Side-chain substitutions in a minibinder against a Flavobacterium DUF5063 protein

The starting design is a 63-residue minibinder of three helices, set against a largely helical surface of a DUF5063 domain-containing protein from Flavobacterium. Its second and third helices supply most of the interface, while the first lies against the acidic, phenylalanine-rich C-terminal region of the target. All structures and binding effects described here are computed predictions rather than measurements.

Target sequence: MSKREKIDELPIYKKAELLFQLVESLVGILPEDDDYLEASKDFMLADAMILPAKIAGAEAGNLYSIKMQNAAIIREHAMSLYVQVGSLRFNENFSDVEYALLIRRELEEFRGLFVQWIAGFDASDHIWAEWGLFNPPGTLPPSLLDDLAEGLFNFDDVFDDFDEDIDDEFEDDEE

Starting binder sequence: SIIEELREEFGLSEEDVEFLEDLLEKLKDYYKRFKKLRGGESAEKFKQLLIQILIQTAFNISN

The predicted pose of the binder on its target:
Amino acid sequence: MSKREKIDELPIYKKAELLFQLVESLVGILPEDDDYLEASKDFMLADAMILPAKIAGAEAGNLYSIKMQNAAIIREHAMSLYVQVGSLRFNENFSDVEYALLIRRELEEFRGLFVQWIAGFDASDHIWAEWGLFNPPGTLPPSLLDDLAEGLFNFDDVFDDFDEDIDDEFEDDEE
Amino acid sequence: SIIEELREEFGLSEEDVEFLEDLLEKLKDYYKRFKKLRGGESAEKFKQLLIQILIQTAFNISN
């Protein structure tokens, strides 16, 4: 089974896809021309999309600290979505309370799947996290001499190399 | 293409490239769905978020 097929079968990924679909449907029925609701549409769609996209990204590699750091981002956006959907009841132009409750119930199930998902991460597959997040107990930083011999990753070089071509992949003439 | 540039920069295997190509197709689908609901500046911001996710994923794979 390919890595992408394994991800597609993960219960948390399937739930994230469902959440995105539900938020798309909600945004599609919200009234237009309400400035507050227009901003909420953007926030809810972005939060909901990040869930399946970052789960797939977290599953791309095996390193514990990196997977856990991505899981923290996923959790942040799930809670933001939960709050945003719940806040809709304070808008006088919003009447679809049962739909908001459905999405919140699905987010509560997502949380249960999230706990199971991160429990499966393998702490023995890690590299030292320089910012200190999610280093398993008992791990030590690499020696100073090894650091001096290895050189450092330069993220700026990566972004500079890609500037010209990035937007071409997302240029889409179809509507 | 962005996938070939990521392959060269991060030394990705053929399997990793196939994964990133599949991810890119998912992200393009998300972008098209977003664009149907939200346009203009919102769609451009969303596209930049998707590009960031793709690049971060390539970096994560390379570790």

Binder Tyr30, Phe34 and several residues of helix 3 cover a nonpolar patch around target Leu45, Met49 and Ala53. Binder Asp22, Lys26, Arg33 and Arg38 add salt bridges nearby. Each mutant is compared with the parent sequence, meaning the best design at that point, and substitutions always refer to the binder.

As far as predicted binding goes, E5V is neutral. Glu5 in helix 1 rests on target Phe162, close to the like charge of Asp165. Valine keeps the phenylalanine contact and removes the charge, so that repulsion appears to cost little. The parent sequence is unchanged.

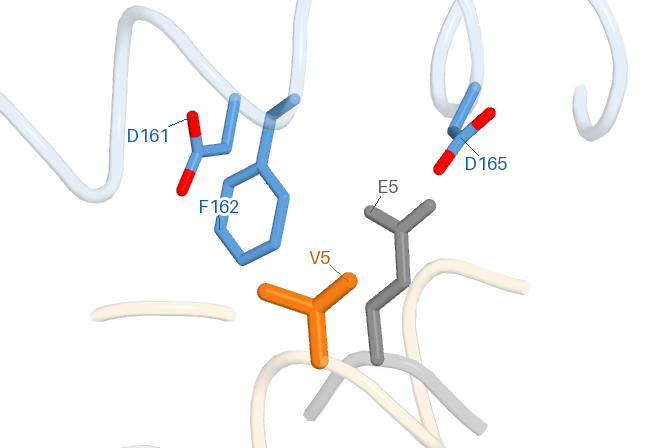
E5V beside target Asp161, Phe162 and Asp165, with the old side chain in gray, the new one in orange and target residues in blue. These views use one predicted model apiece and draw its polar contacts as dashes; the discussion ignores those that don't recur across predictions.

The L23F mutant is predicted to stabilize binding. Leu23 in helix 2 only grazes target Ala56, whereas phenylalanine lies across Ala53, Ala56 and Gly57. Such small residues leave a shallow surface that a broad ring probably covers more fully. L23F enters the parent sequence.

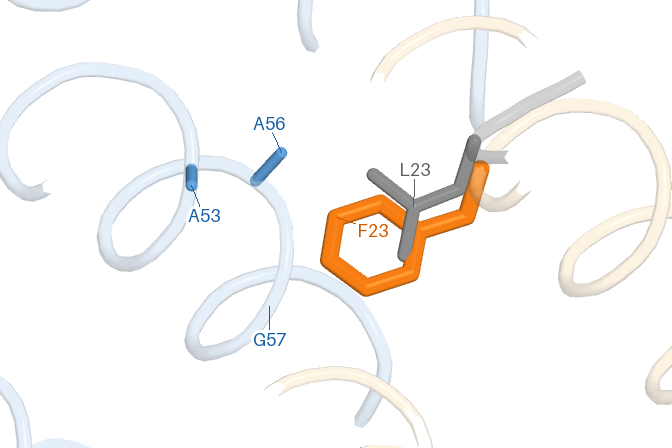
L23F with target Ala53, Ala56 and Gly57.

In the K28Y/Y30R mutant, modelled recognition of the target is poorer than in the parent sequence. Both positions lie in helix 2. Lys28 forms a salt bridge with target Glu169 and touches Phe170, while tyrosine finds no lasting partner. Arg30 retains much of the Tyr30 environment and pairs with target Glu17, but no longer reaches Ala53. Either substitution could be responsible, and neither is kept.

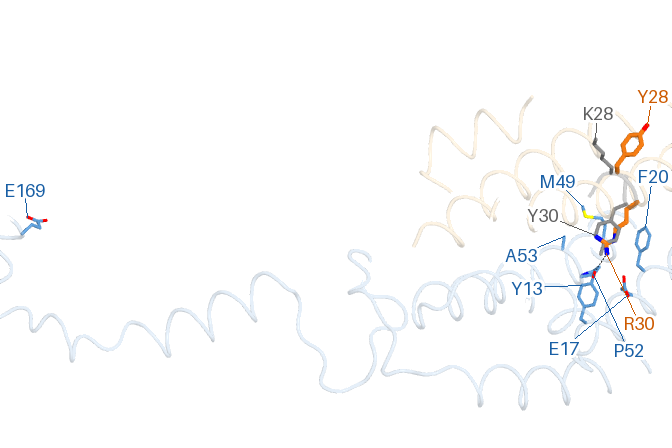
K28Y/Y30R with target Tyr13, Glu17, Phe20, Met49, Pro52, Ala53 and Glu169.

For computed binding, Q56E makes little difference. In helix 3, the hydrogen bond from Gln56 to target Lys54 becomes a salt bridge. The added attraction may be offset by the cost of drawing a carboxylate out of water. The parent sequence keeps glutamine.

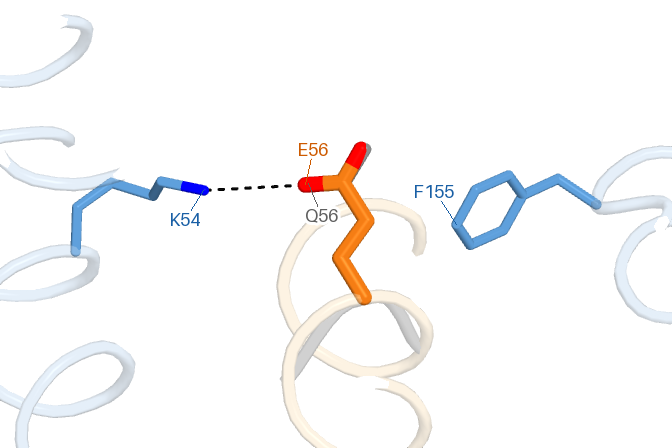
Q56E with target Lys54 and Phe155.

For E9K/E44Y, the predicted effect on binding is stabilizing. The binder shifts, and position 9 in helix 1 exchanges target Val158 for Leu152. In helix 3, Glu44 sits near the like charge of target Asp167, whereas Tyr44 rests against Phe159. Removing acidic side chains plausibly suits this acidic region, although the individual contributions cannot be separated. Both substitutions are carried forward.

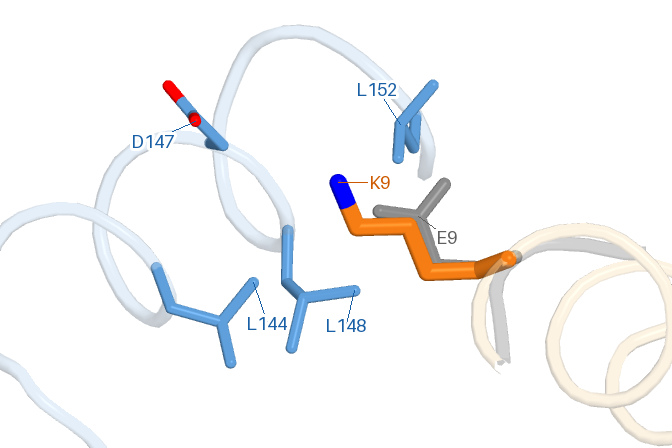
E9K with target Leu144, Asp147, Leu148 and Leu152, the old binder superposed on the new pose.

With L6D/K36W, predicted recognition falls far below that of the parent sequence. Asp6 in helix 1 still meets target Phe153, but places a charge where leucine offers a nonpolar surface. Trp36 in helix 2 largely gives up the contact of Lys36 with target Phe170. Binder Tyr30, Leu49 and Leu50 also lose target Met49, suggesting that the disturbance reaches the central patch. The pair is discarded.

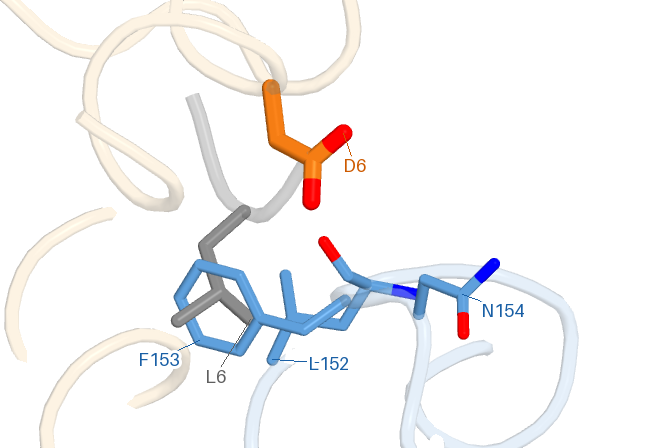
L6D with target Leu152, Phe153 and Asn154, the old binder superposed on the new pose.

In terms of expected binding, F46A is beneficial. Alanine at this helix 3 position still touches target Met49, and the binder shifts so that its Ile2 returns to target Ile166 and Glu169. Other contacts are lost, including that of binder Phe23 with target Ala53, so the contacts give no clear explanation. The smaller side chain may let the helices settle more comfortably. F46A joins the parent sequence.

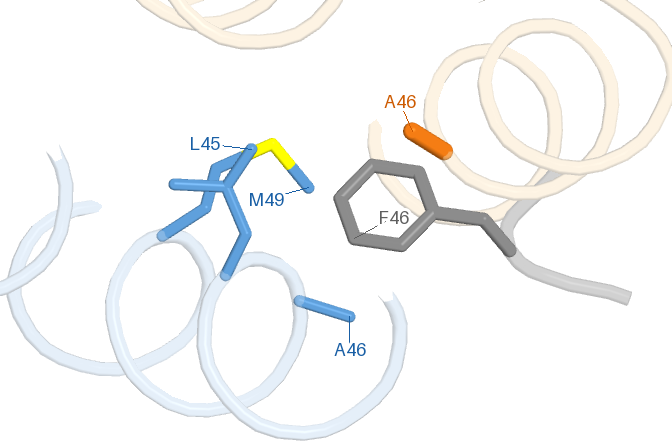
F46A with target Leu45, Ala46 and Met49.

The L49I mutant is computed to be neutral for binding. Isoleucine in helix 3 sits against target Ile50, which leucine only brushes. The pose also moves and helix 1 trades contacts, leaving no evident net gain. The substitution is not adopted here.

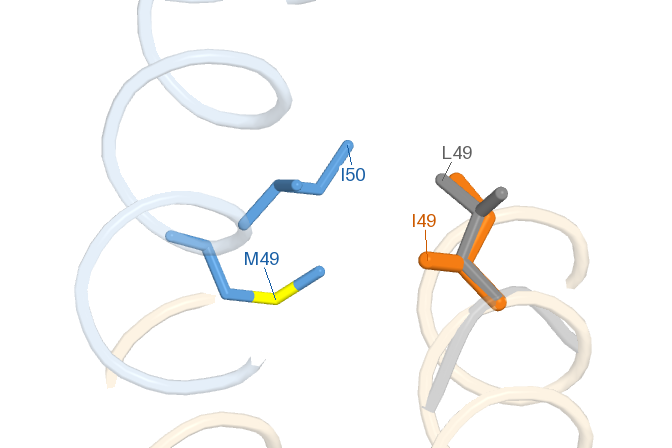
L49I with target Met49 and Ile50, the old binder superposed on the new pose.

In the R38T mutant, recognition is predicted to be poorer than in the parent sequence. From the loop after helix 2, Arg38 forms salt bridges with target Glu38 and Asp42, donates a hydrogen bond to the Glu38 backbone, and lies along Lys41 and Leu45. Threonine, short and uncharged, scarcely reaches Asp42 and Leu45. The lost network probably accounts for the decline, and arginine stays.

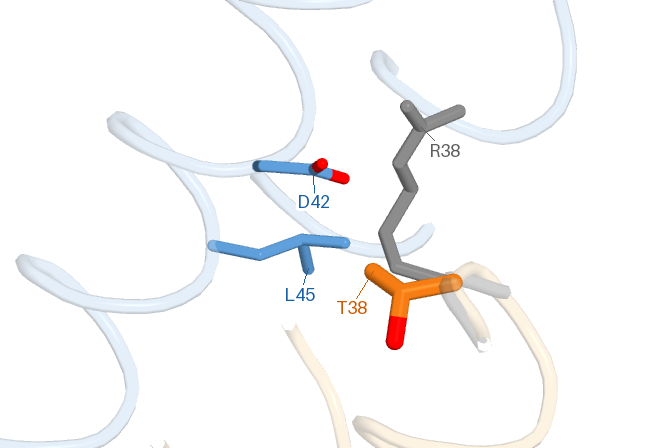
R38T with target Asp42 and Leu45, the old binder superposed on the new pose.

As far as modelled binding goes, L49I/Q56E/N63L is beneficial. Ile49 engages target Met49 and Ile50, and Glu56 forms a salt bridge with target Lys54, which glutamine hardly contacts in this parent. At the binder's C terminus, position 63 moves from target Leu63 to Ile66. L49I and Q56E are each neutral alone in earlier comparisons, so the gain may come from N63L or from the combination. All three are carried forward.

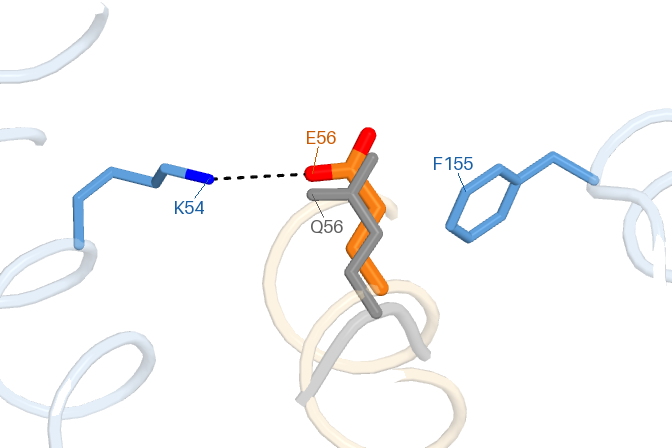
Q56E with target Lys54 and Phe155.

The prediction for E5Y/F59Q/I61L is that it destabilizes binding. The pose shifts, with position 5 leaving target Phe162 for Leu144, Phe153, Phe155 and a hydrogen bond to Asp147. In helix 3, Gln59 loses the aromatic contacts of Phe59 with target Phe153 and Phe155, while Leu61 stays on target Ala60. The new tyrosine contacts apparently do not repay the rearrangement, and the set is dropped.

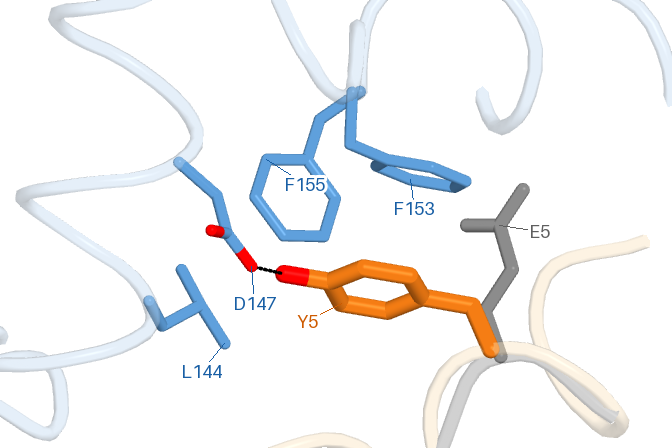
E5Y with target Leu144, Asp147, Phe153 and Phe155, the old binder superposed on the new pose.

With F19I, computed recognition is about equal to that of the parent sequence. Isoleucine in helix 2 preserves the contacts with target Lys3 and Ala60 but loses Ile7. A smaller hydrophobic side chain thus seems sufficient, though it offers no advantage, and Phe19 remains.

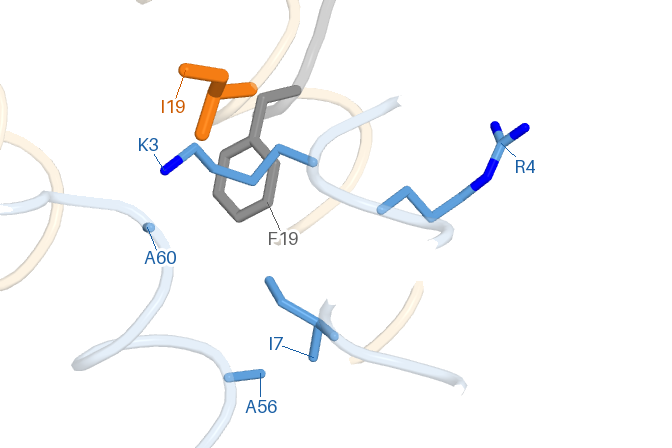
F19I with target Lys3, Arg4, Ile7, Ala56 and Ala60.

For predicted binding, F19M/K32R/R38E is detrimental. Met19 keeps the same partners as the tolerated isoleucine, and position 32 in helix 2 has little contact as either lysine or arginine. At position 38, however, an acid now faces target Glu38 and Asp42 in place of the salt bridges. Given the R38T result, this reversal is the likeliest cause, although it is not isolated. The parent sequence stands.

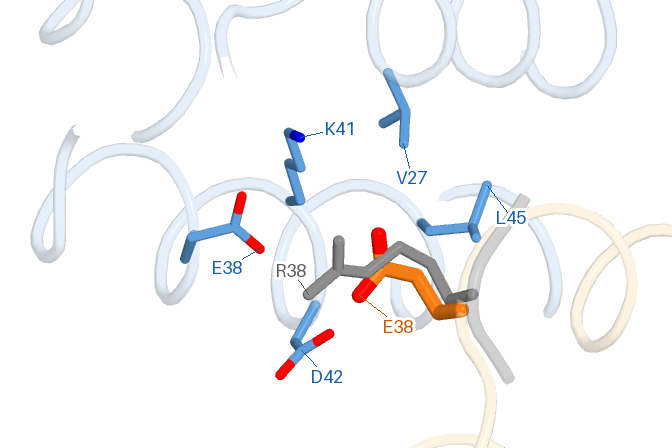
R38E with target Val27, Glu38, Lys41, Asp42 and Leu45.

The F34Q/L37K/I61R mutant is predicted to be strongly destabilizing for binding. In the parent sequence, Phe34 of helix 2 covers target Leu45, Ala46 and Met49, Leu37 meets target Glu24 and Leu45, and Ile61 rests on target Ala60. The mutant cannot be placed reliably, so its contacts are unknown. Polar and charged side chains presumably suit these mostly nonpolar surfaces poorly, and none is retained.

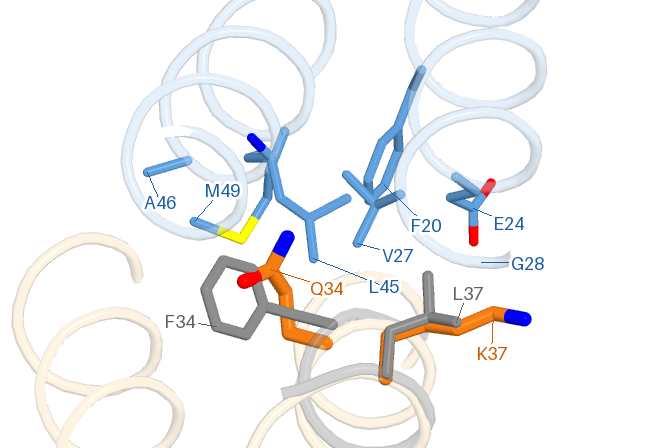
F34Q and L37K laid onto the earlier pose, with target Phe20, Glu24, Val27, Gly28, Leu45, Ala46 and Met49.

In the F59E mutant, expected recognition roughly matches that of the parent sequence. Glutamate gives up target Phe153 and Phe155 without finding a stable partner, but the binder shifts and its Leu6 takes up Phe153. The ring therefore appears dispensable, which cautions against blaming F59Q alone for the E5Y/F59Q/I61L result. Phe59 is left in place.

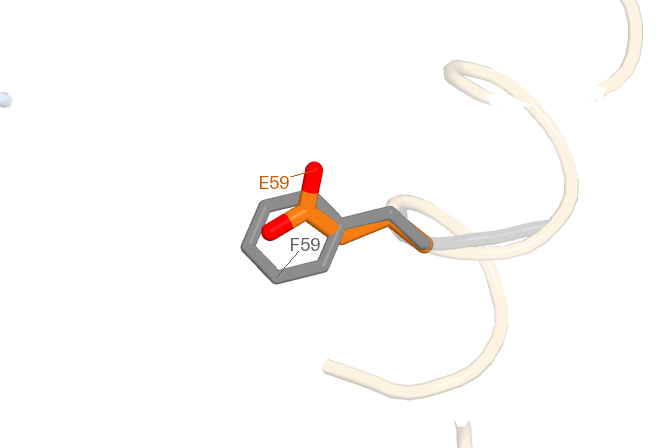
F59E with the old binder superposed on the new pose and no target residue near enough to draw.

Where computed binding is concerned, R33E is detrimental. Arg33 in helix 2 bridges to target Glu17 and Glu24 while lying against Phe20. Glutamate keeps the packing but loses the salt bridges and brings a like charge next to Glu24, and the pose shifts. Charge complementarity seems to matter here, and arginine is kept.

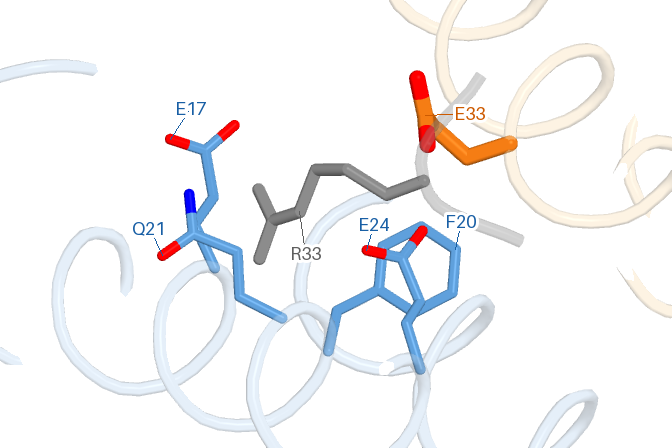
R33E with target Glu17, Phe20, Gln21 and Glu24.

For L37F, the predicted effect on binding is neutral. Near the end of helix 2, phenylalanine retains target Glu24 and Leu45 and extends to Val27 and Gly28, while binder Lys35 loses its salt bridge with target Glu171. The site appears to accept a larger hydrophobic group without rewarding it, so leucine stays.

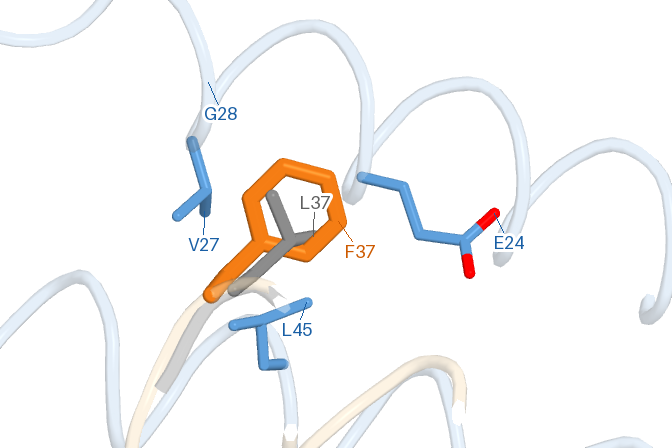
L37F with target Glu24, Val27, Gly28 and Leu45.

The best design overall is E9K/L23F/E44Y/F46A/L49I/Q56E/N63L. It is predicted to bind far better than the starting design, and its interface is modelled with confidence.

Final binder sequence: SIIEELREKFGLSEEDVEFLEDFLEKLKDYYKRFKKLRGGESAYKAKQILIQILIETAFNISL

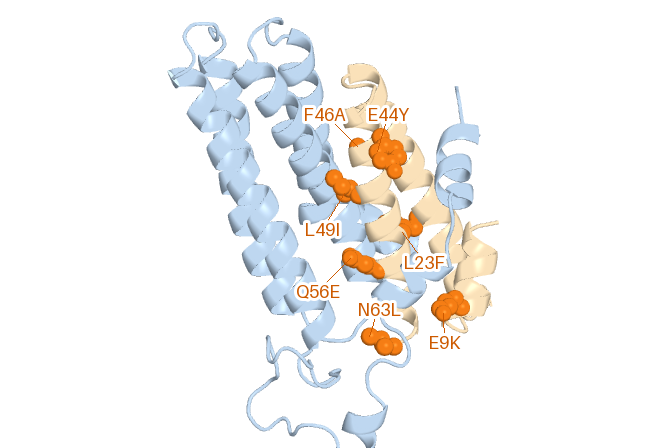
The final complex, with the target in pale blue, the binder in pale orange and side chains that differ from the start as orange spheres.

Taken together, the predictions favor a hydrophobic face on binder helix 2, with an aromatic ring at position 23 over target Ala56 and Gly57 and nonpolar residues at 34 and 37 around target Leu45. They also favor keeping Lys28, Tyr30 and hydrophobic residues at 6 and 61, although the evidence for these, as for 34 and 37, rests mainly on combined substitutions. In helix 3, alanine is preferred to phenylalanine at 46. Ile49, Glu56 and Leu63 are favored as a group, as are Lys9 and Tyr44, with Lys9 pairing with target Asp161 in the final model. Binder positions 5, 19 and 59 tolerate the single substitutions tried.

The clearest predicted charge preference is for arginine at binder position 33, facing target Glu17 and Glu24, and at position 38, facing target Glu38 and Asp42. The changes to avoid, on these predictions, are an acid at either position, a short uncharged residue at 38, and polar or charged replacements across the hydrophobic face.